Designing an antibody Fv against a bacterial coiled coil protein

The target, a coiled coil domain-containing protein from bacteria, sets a binder a hard chemical problem. Its helices present a surface crowded with charge, where lysines and arginines alternate with aspartates and glutamates, and only small apolar spots such as Val9, Leu21, Ala46, Ala48 and Ala52 lie between them. A binder has to pair with those charges correctly while still finding enough greasy surface to bury. Structures and outcomes here were all computed, not measured: each design was judged from a modelled complex and how favorable its interface looked.

Target sequence: MKEELNKLVERLKTERDELKLRMHLASMEGKEEFSEAEKKWQQLKAKASEIADDAVETSEDLIAKTKIVGEELKETYKRISERLSQ

The starting design was an antibody Fv, a VH paired with a VL, with each chain numbered sequentially from its first residue.

Starting design: VH: EVQLVESGGGLVQPGGSLRLSCVASGLTFSYYDMSWVRQAPGKGLEWVSAISDSGVFSYYSDSVKGRFTISRDSSMNTLYLQMDSLRVEDTAVYFCARLPFSYGSSSSLGVSFADYWGQGTLVTVSS VL: QSVVTQPPSVSAAPGQKVTISCSGGSFLGGRNVVSWYQQLPGTAPKLLIYDNNKRASGIPDRFSGSKSGTSATLDITGLQTGDEADYYCGTYDDINHRGVFGGGTKLTVL

In the starting model, the contacts came from VH. In its first loop, Tyr31 hydrogen-bonded to target Asn6 and packed on Val9, Ala48, Ser49 and Ala52, while Thr28 and Tyr32 hydrogen-bonded to target Asp53 and Ser30 to target Glu10. In the second loop, VH Asp53 formed a salt bridge with target Lys45, Ser54 hydrogen-bonded to target Asp17, and Val56 and Phe57 packed around Asp17, with Phe57 also reaching Lys20 and Leu21. In the third loop, Phe101 packed on target Ala46. This design was the first reference.

The first mutant carried glycine in place of Pro100, in the third VH loop. The edit was predicted to be very helpful, and the mutant became the reference. Pro100 had made no steady contact, and Gly100 only grazed target Gln42. The changes lay elsewhere: the backbone of VH Tyr31 gained a hydrogen bond to target Lys45, though Tyr31 lost its packing on Ala52 and VH Asp53 came close to the like-charged Asp17 of the target. Glycine is more flexible than proline, so the loop may have settled better against the helices.

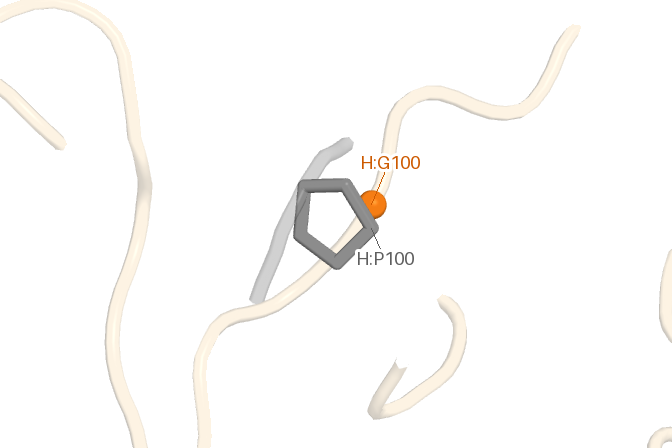
Glycine (orange) in place of VH Pro100 (gray), with no target residue, which would be blue, close enough to be drawn. Throughout, dashed lines are the polar contacts of just the one model drawn; only those that persist from model to model count as bonds in the text.

The next mutant had asparagine in place of Phe57, in the second VH loop. Predicted binding was much weaker, and the reference stayed as it was. Phe57 had packed on target Asp17, Lys20 and Leu21; with asparagine, the model no longer placed the residue reliably. A small polar side chain probably could not replace the apolar surface of the ring.

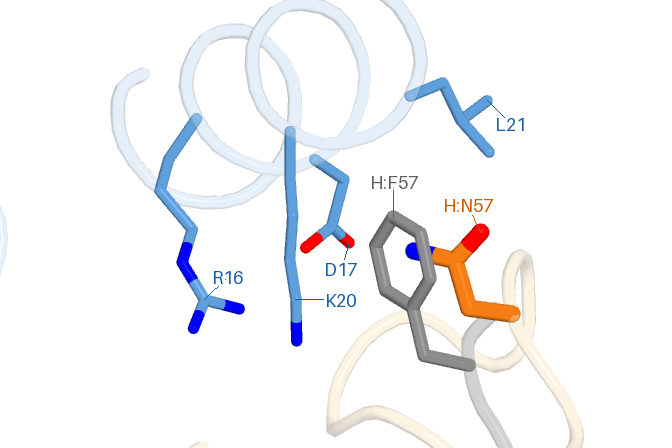
Asparagine in place of VH Phe57, with target Arg16, Asp17, Lys20 and Leu21.

Leucine in place of Phe101, in the third VH loop, came next. This edit was predicted to be strongly harmful and was dropped. In the reference, Phe101 packed on target Lys45, Ala46 and Ser49. Leucine kept the first two but lost Ser49, and nearby VH Tyr103 lost its packing on Gln42, while VH Leu109 gained a contact with Ser35. Leucine is apolar too, so the missing aromatic ring is the likelier cause.

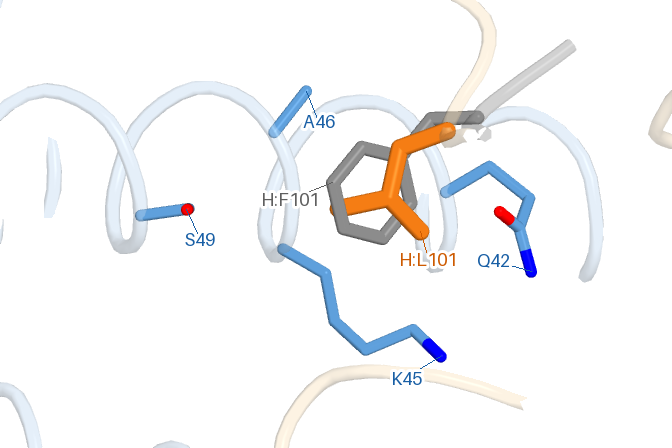
Leucine in place of VH Phe101, with target Gln42, Lys45, Ala46 and Ser49.

Another mutant put aspartate in place of Tyr32, in the first VH loop. Predicted binding was greatly reduced, so the reference was kept. Tyr32 had packed on target Ser49, and the model gave no trustworthy placement for the aspartate. The short acid offers no ring to pack, which may account for the loss.

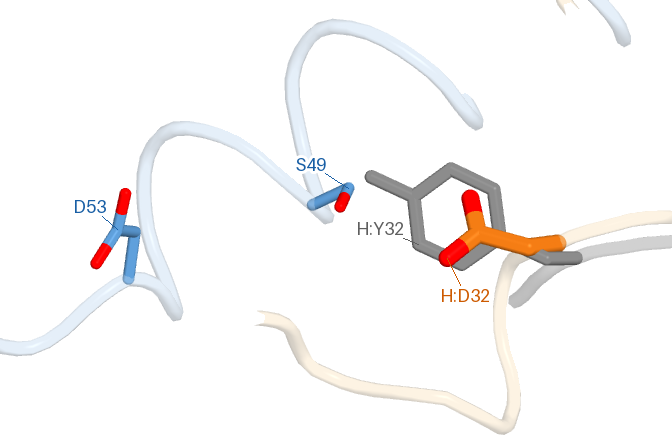
Aspartate in place of VH Tyr32, with target Ser49 and Asp53.

Methionine in place of Tyr31, the neighboring residue, followed. Predicted binding was far weaker, and the edit was not carried forward. Tyr31 had hydrogen-bonded to target Asn6, packed on Val9, Ala48 and Ser49, and used its backbone to hydrogen-bond to Lys45. No dependable position emerged for methionine. It is apolar, but it lacks the tyrosine hydroxyl and ring, and that may have been decisive.

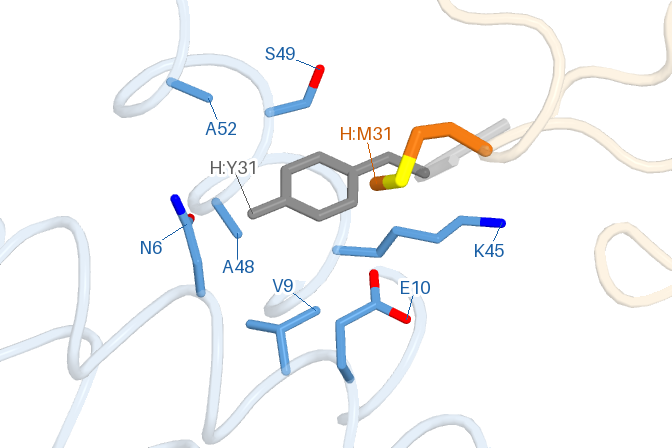
Methionine in place of VH Tyr31, with target Asn6, Val9, Glu10, Lys45, Ala48, Ser49 and Ala52.

The same position was then given glutamine in place of Tyr31. This edit, too, was predicted to be very harmful, and the reference did not change. The contacts at stake were the same, and again the model could not settle the new residue. Glutamine can hydrogen-bond but has no ring for the apolar patch. Taken with methionine, this suggests that neither greasiness nor polarity alone was enough here.

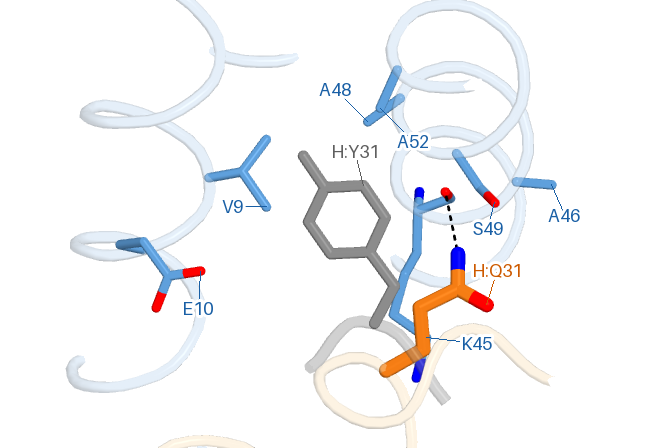
Glutamine in place of VH Tyr31, with target Val9, Glu10, Lys45, Ala46, Ala48, Ser49 and Ala52.

Next, a mutant carried glutamate in place of Asp53, in the second VH loop. Predicted binding was much reduced, and the reference stood. Asp53 had packed on target Lys13 and paired with Lys45, despite sitting near the like-charged Asp17. Glutamate bound in a different pose, forming salt bridges with target Arg16 and Lys20 and a backbone hydrogen bond to Asp17, still close to that acid's charge. The charge was the same, so the extra length probably upset the original fit.

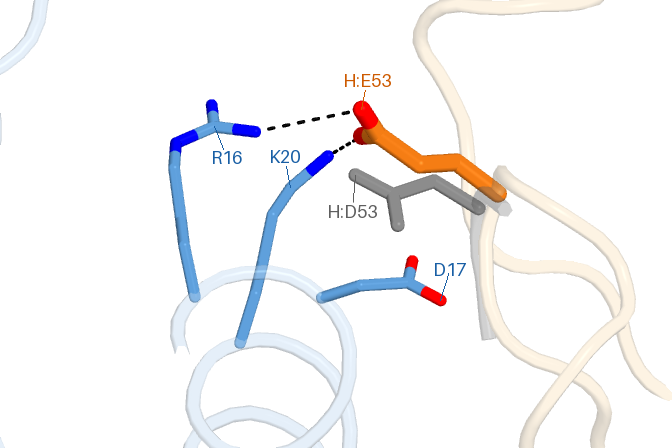
Glutamate in place of VH Asp53, with the old binder laid onto the new pose and target Arg16, Asp17 and Lys20 drawn.

Position 32 was revisited with glutamate in place of Tyr32. The mutant was predicted to bind far more weakly, and it was set aside. As with aspartate, the packing on target Ser49 gave way to a residue with no reliable placement. Both acids lack the ring and add a negative charge, so these edits cannot show which of the two mattered more.

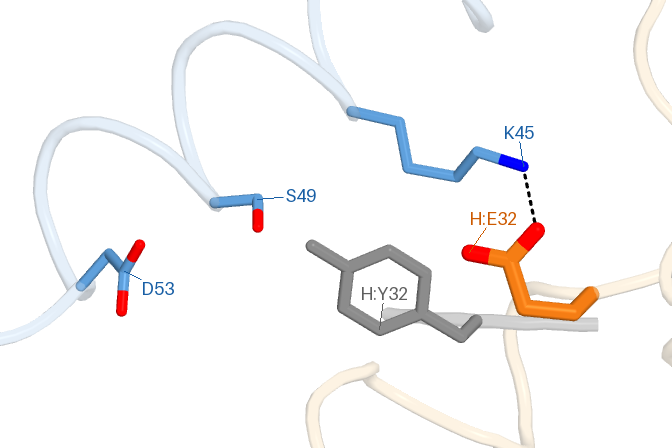
Glutamate in place of VH Tyr32, with target Lys45, Ser49 and Asp53.

Tyrosine in place of Asp53 was the next edit. It was predicted to be severely harmful, leaving the reference in place. The salt bridge with target Lys45 and the packing on Lys13 were replaced by no pose that could be trusted. Tyrosine is bulky and carries no negative charge to offer the lysine, a plausible reason for the drop.

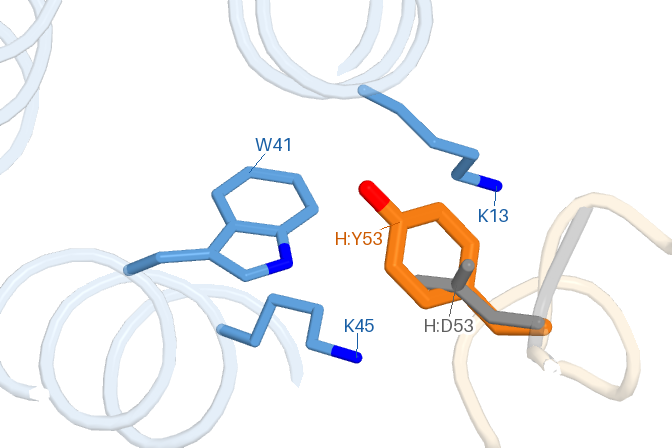
Tyrosine in place of VH Asp53, laid onto the earlier design's pose, with target Lys13, Trp41 and Lys45.

A further mutant had tyrosine in place of Phe101. Predicted binding was much weaker, and the reference was retained. The new ring packed on target Gln42 instead of Lys45, Ala46 and Ser49. VH Tyr31 regained Ala52 but lost its backbone hydrogen bond to Lys45, VH Tyr103 lost Gln42, and VH Asp53 was no longer crowded by target Asp17. A ring alone was evidently not enough; the added hydroxyl may have suited the spot around Ala46 poorly.

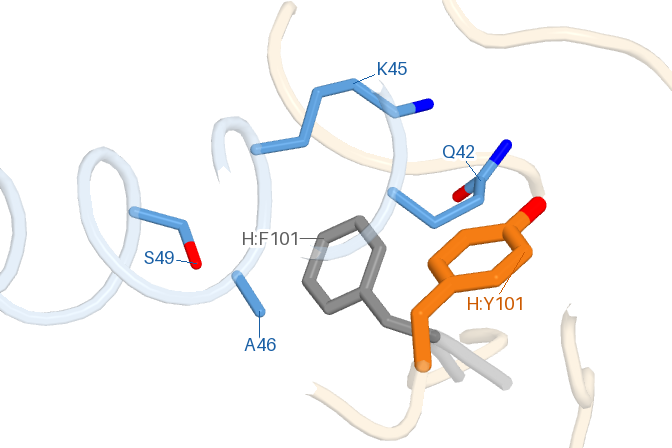
Tyrosine in place of VH Phe101, with target Gln42, Lys45, Ala46 and Ser49.

Glutamine in place of Asp53 was then tried. Predicted binding fell sharply, and the edit was discarded. Once more, the pairing with target Lys45 and packing on Lys13 had no dependable successor. Glutamine is neutral, so it could not form that salt bridge, which probably contributed.

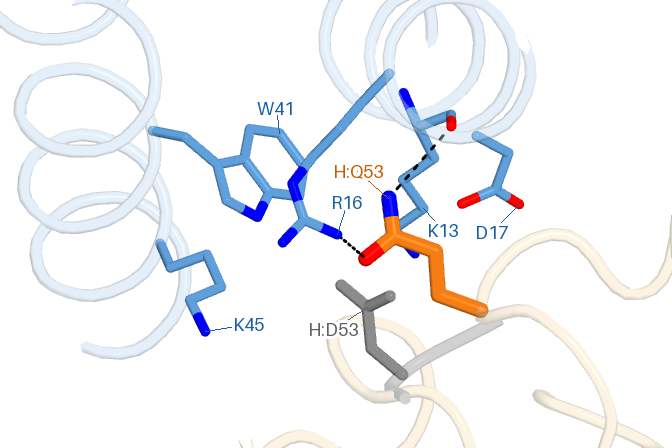
Glutamine in place of VH Asp53, with target Lys13, Arg16, Asp17, Trp41 and Lys45.

Lysine in place of Val56, also in the second VH loop, came next. The edit was predicted to be highly harmful, and the reference held. Val56 had packed on target Asp17. A lysine might have been expected to pair with that acid, yet the model found no confident position for it, and the contacts do not explain why.

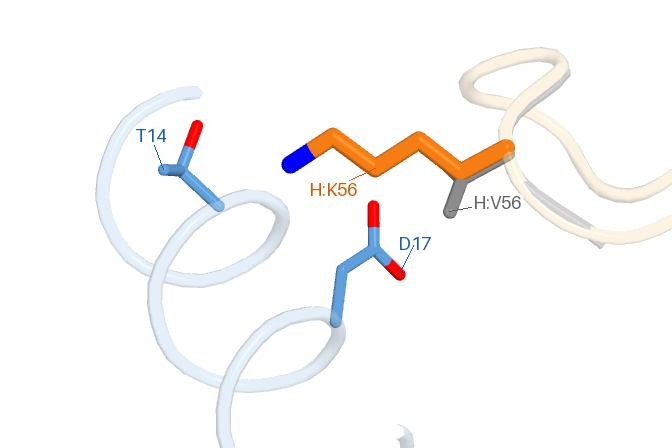
Lysine in place of VH Val56, laid onto the earlier design's pose, with target Thr14 and Asp17.

Position 57 returned with leucine in place of Phe57. Predicted binding was again far weaker, and the reference remained. Leucine still packed on target Asp17, Lys20 and Leu21, but the pose shifted: VH Ser52 gained a hydrogen bond to Asp17, and the backbone of VH Thr28 lost one to target Asp53. Since leucine is apolar, the loss hints that the aromatic ring itself was important.

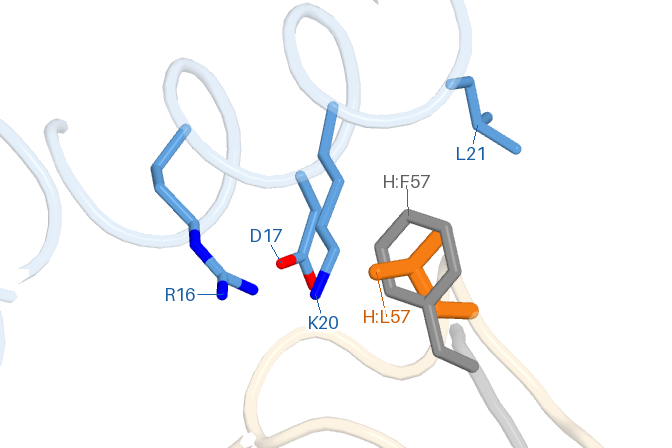
Leucine in place of VH Phe57, with target Arg16, Asp17, Lys20 and Leu21.

The following mutant had tyrosine in place of Leu109, late in the third VH loop. It was predicted to bind much less well, and it was not adopted. Leu109 had only brushed target Arg16, Lys20 and Glu38, and the tyrosine had no settled position. So large a loss from so slight a contact is not explained by the contacts.

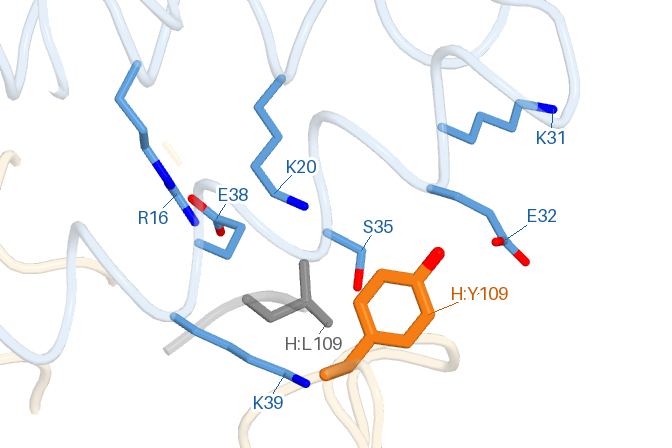
Tyrosine in place of VH Leu109, laid onto the earlier design's pose, with target Arg16, Lys20, Lys31, Glu32, Ser35, Glu38 and Lys39.

Arginine in place of Thr28, in the first VH loop, was tested next. Predicted binding was improved, and this mutant became the new reference. Thr28 had hydrogen-bonded to target Asp53 through both backbone and side chain; Arg28 hydrogen-bonded to target Asn6 instead. The longer side chain probably made that reach possible.

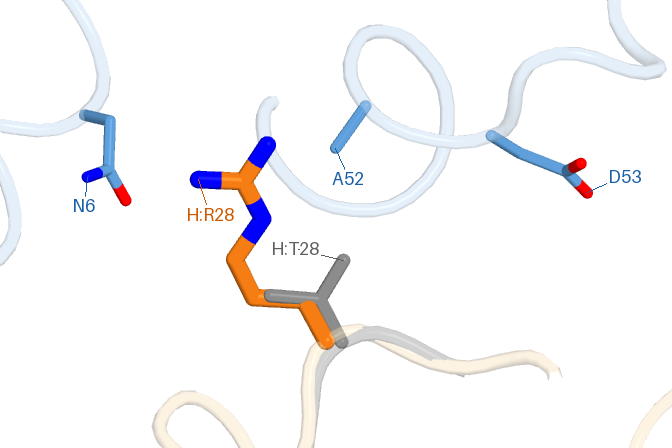
Arginine in place of VH Thr28, with target Asn6, Ala52 and Asp53.

On this new reference, lysine was put in place of Ser106, in the third VH loop. Predicted binding was weaker, and the reference was unchanged. Ser106 had made no steady contact, whereas Lys106 gained a backbone hydrogen bond to target Ser35. An added bond would not by itself predict a loss, so the cause stays open.

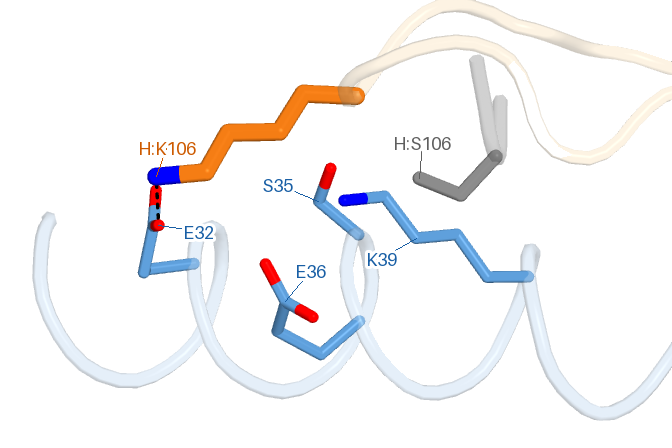
Lysine in place of VH Ser106, with the old binder laid onto the new pose and target Glu32, Ser35, Glu36 and Lys39 drawn.

The overall best design was therefore the one with glycine at VH 100 and arginine at VH 28, and its predicted binding was much stronger than that of the starting design.

Final design: VH: EVQLVESGGGLVQPGGSLRLSCVASGLRFSYYDMSWVRQAPGKGLEWVSAISDSGVFSYYSDSVKGRFTISRDSSMNTLYLQMDSLRVEDTAVYFCARLGFSYGSSSSLGVSFADYWGQGTLVTVSS VL: QSVVTQPPSVSAAPGQKVTISCSGGSFLGGRNVVSWYQQLPGTAPKLLIYDNNKRASGIPDRFSGSKSGTSATLDITGLQTGDEADYYCGTYDDINHRGVFGGGTKLTVL

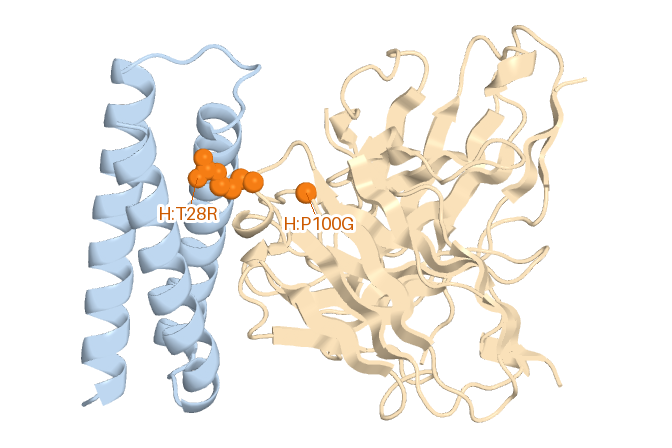
The whole final complex, with the target in pale blue, the binder in pale orange, and the side chains that differ from the start as orange spheres.

For this target, the predictions favored a VH-led interface with an exact fit. Position 31 needed tyrosine, which combined a hydrogen bond to target Asn6 with packing on the apolar patch. Positions 57 and 101 favored phenylalanine: leucine failed at both, as did asparagine at 57 and tyrosine at 101. Position 53 favored aspartate, with both its charge and its short length, facing target Lys45. At position 32, tyrosine was preferred over either acid. Arginine at 28 and glycine at 100 were each favored when changed alone, though the reason glycine helped is less certain. Ser30 and Ser54 held modelled polar contacts but were never varied. The predictions advised against lysine at 56 or 106 and tyrosine at 109, even where the contacts gave no clear reason. More broadly, they favored keeping the aromatic anchors and the matched charge, and they warned that a chemically similar substitute, or even a newly gained contact, need not preserve the fit.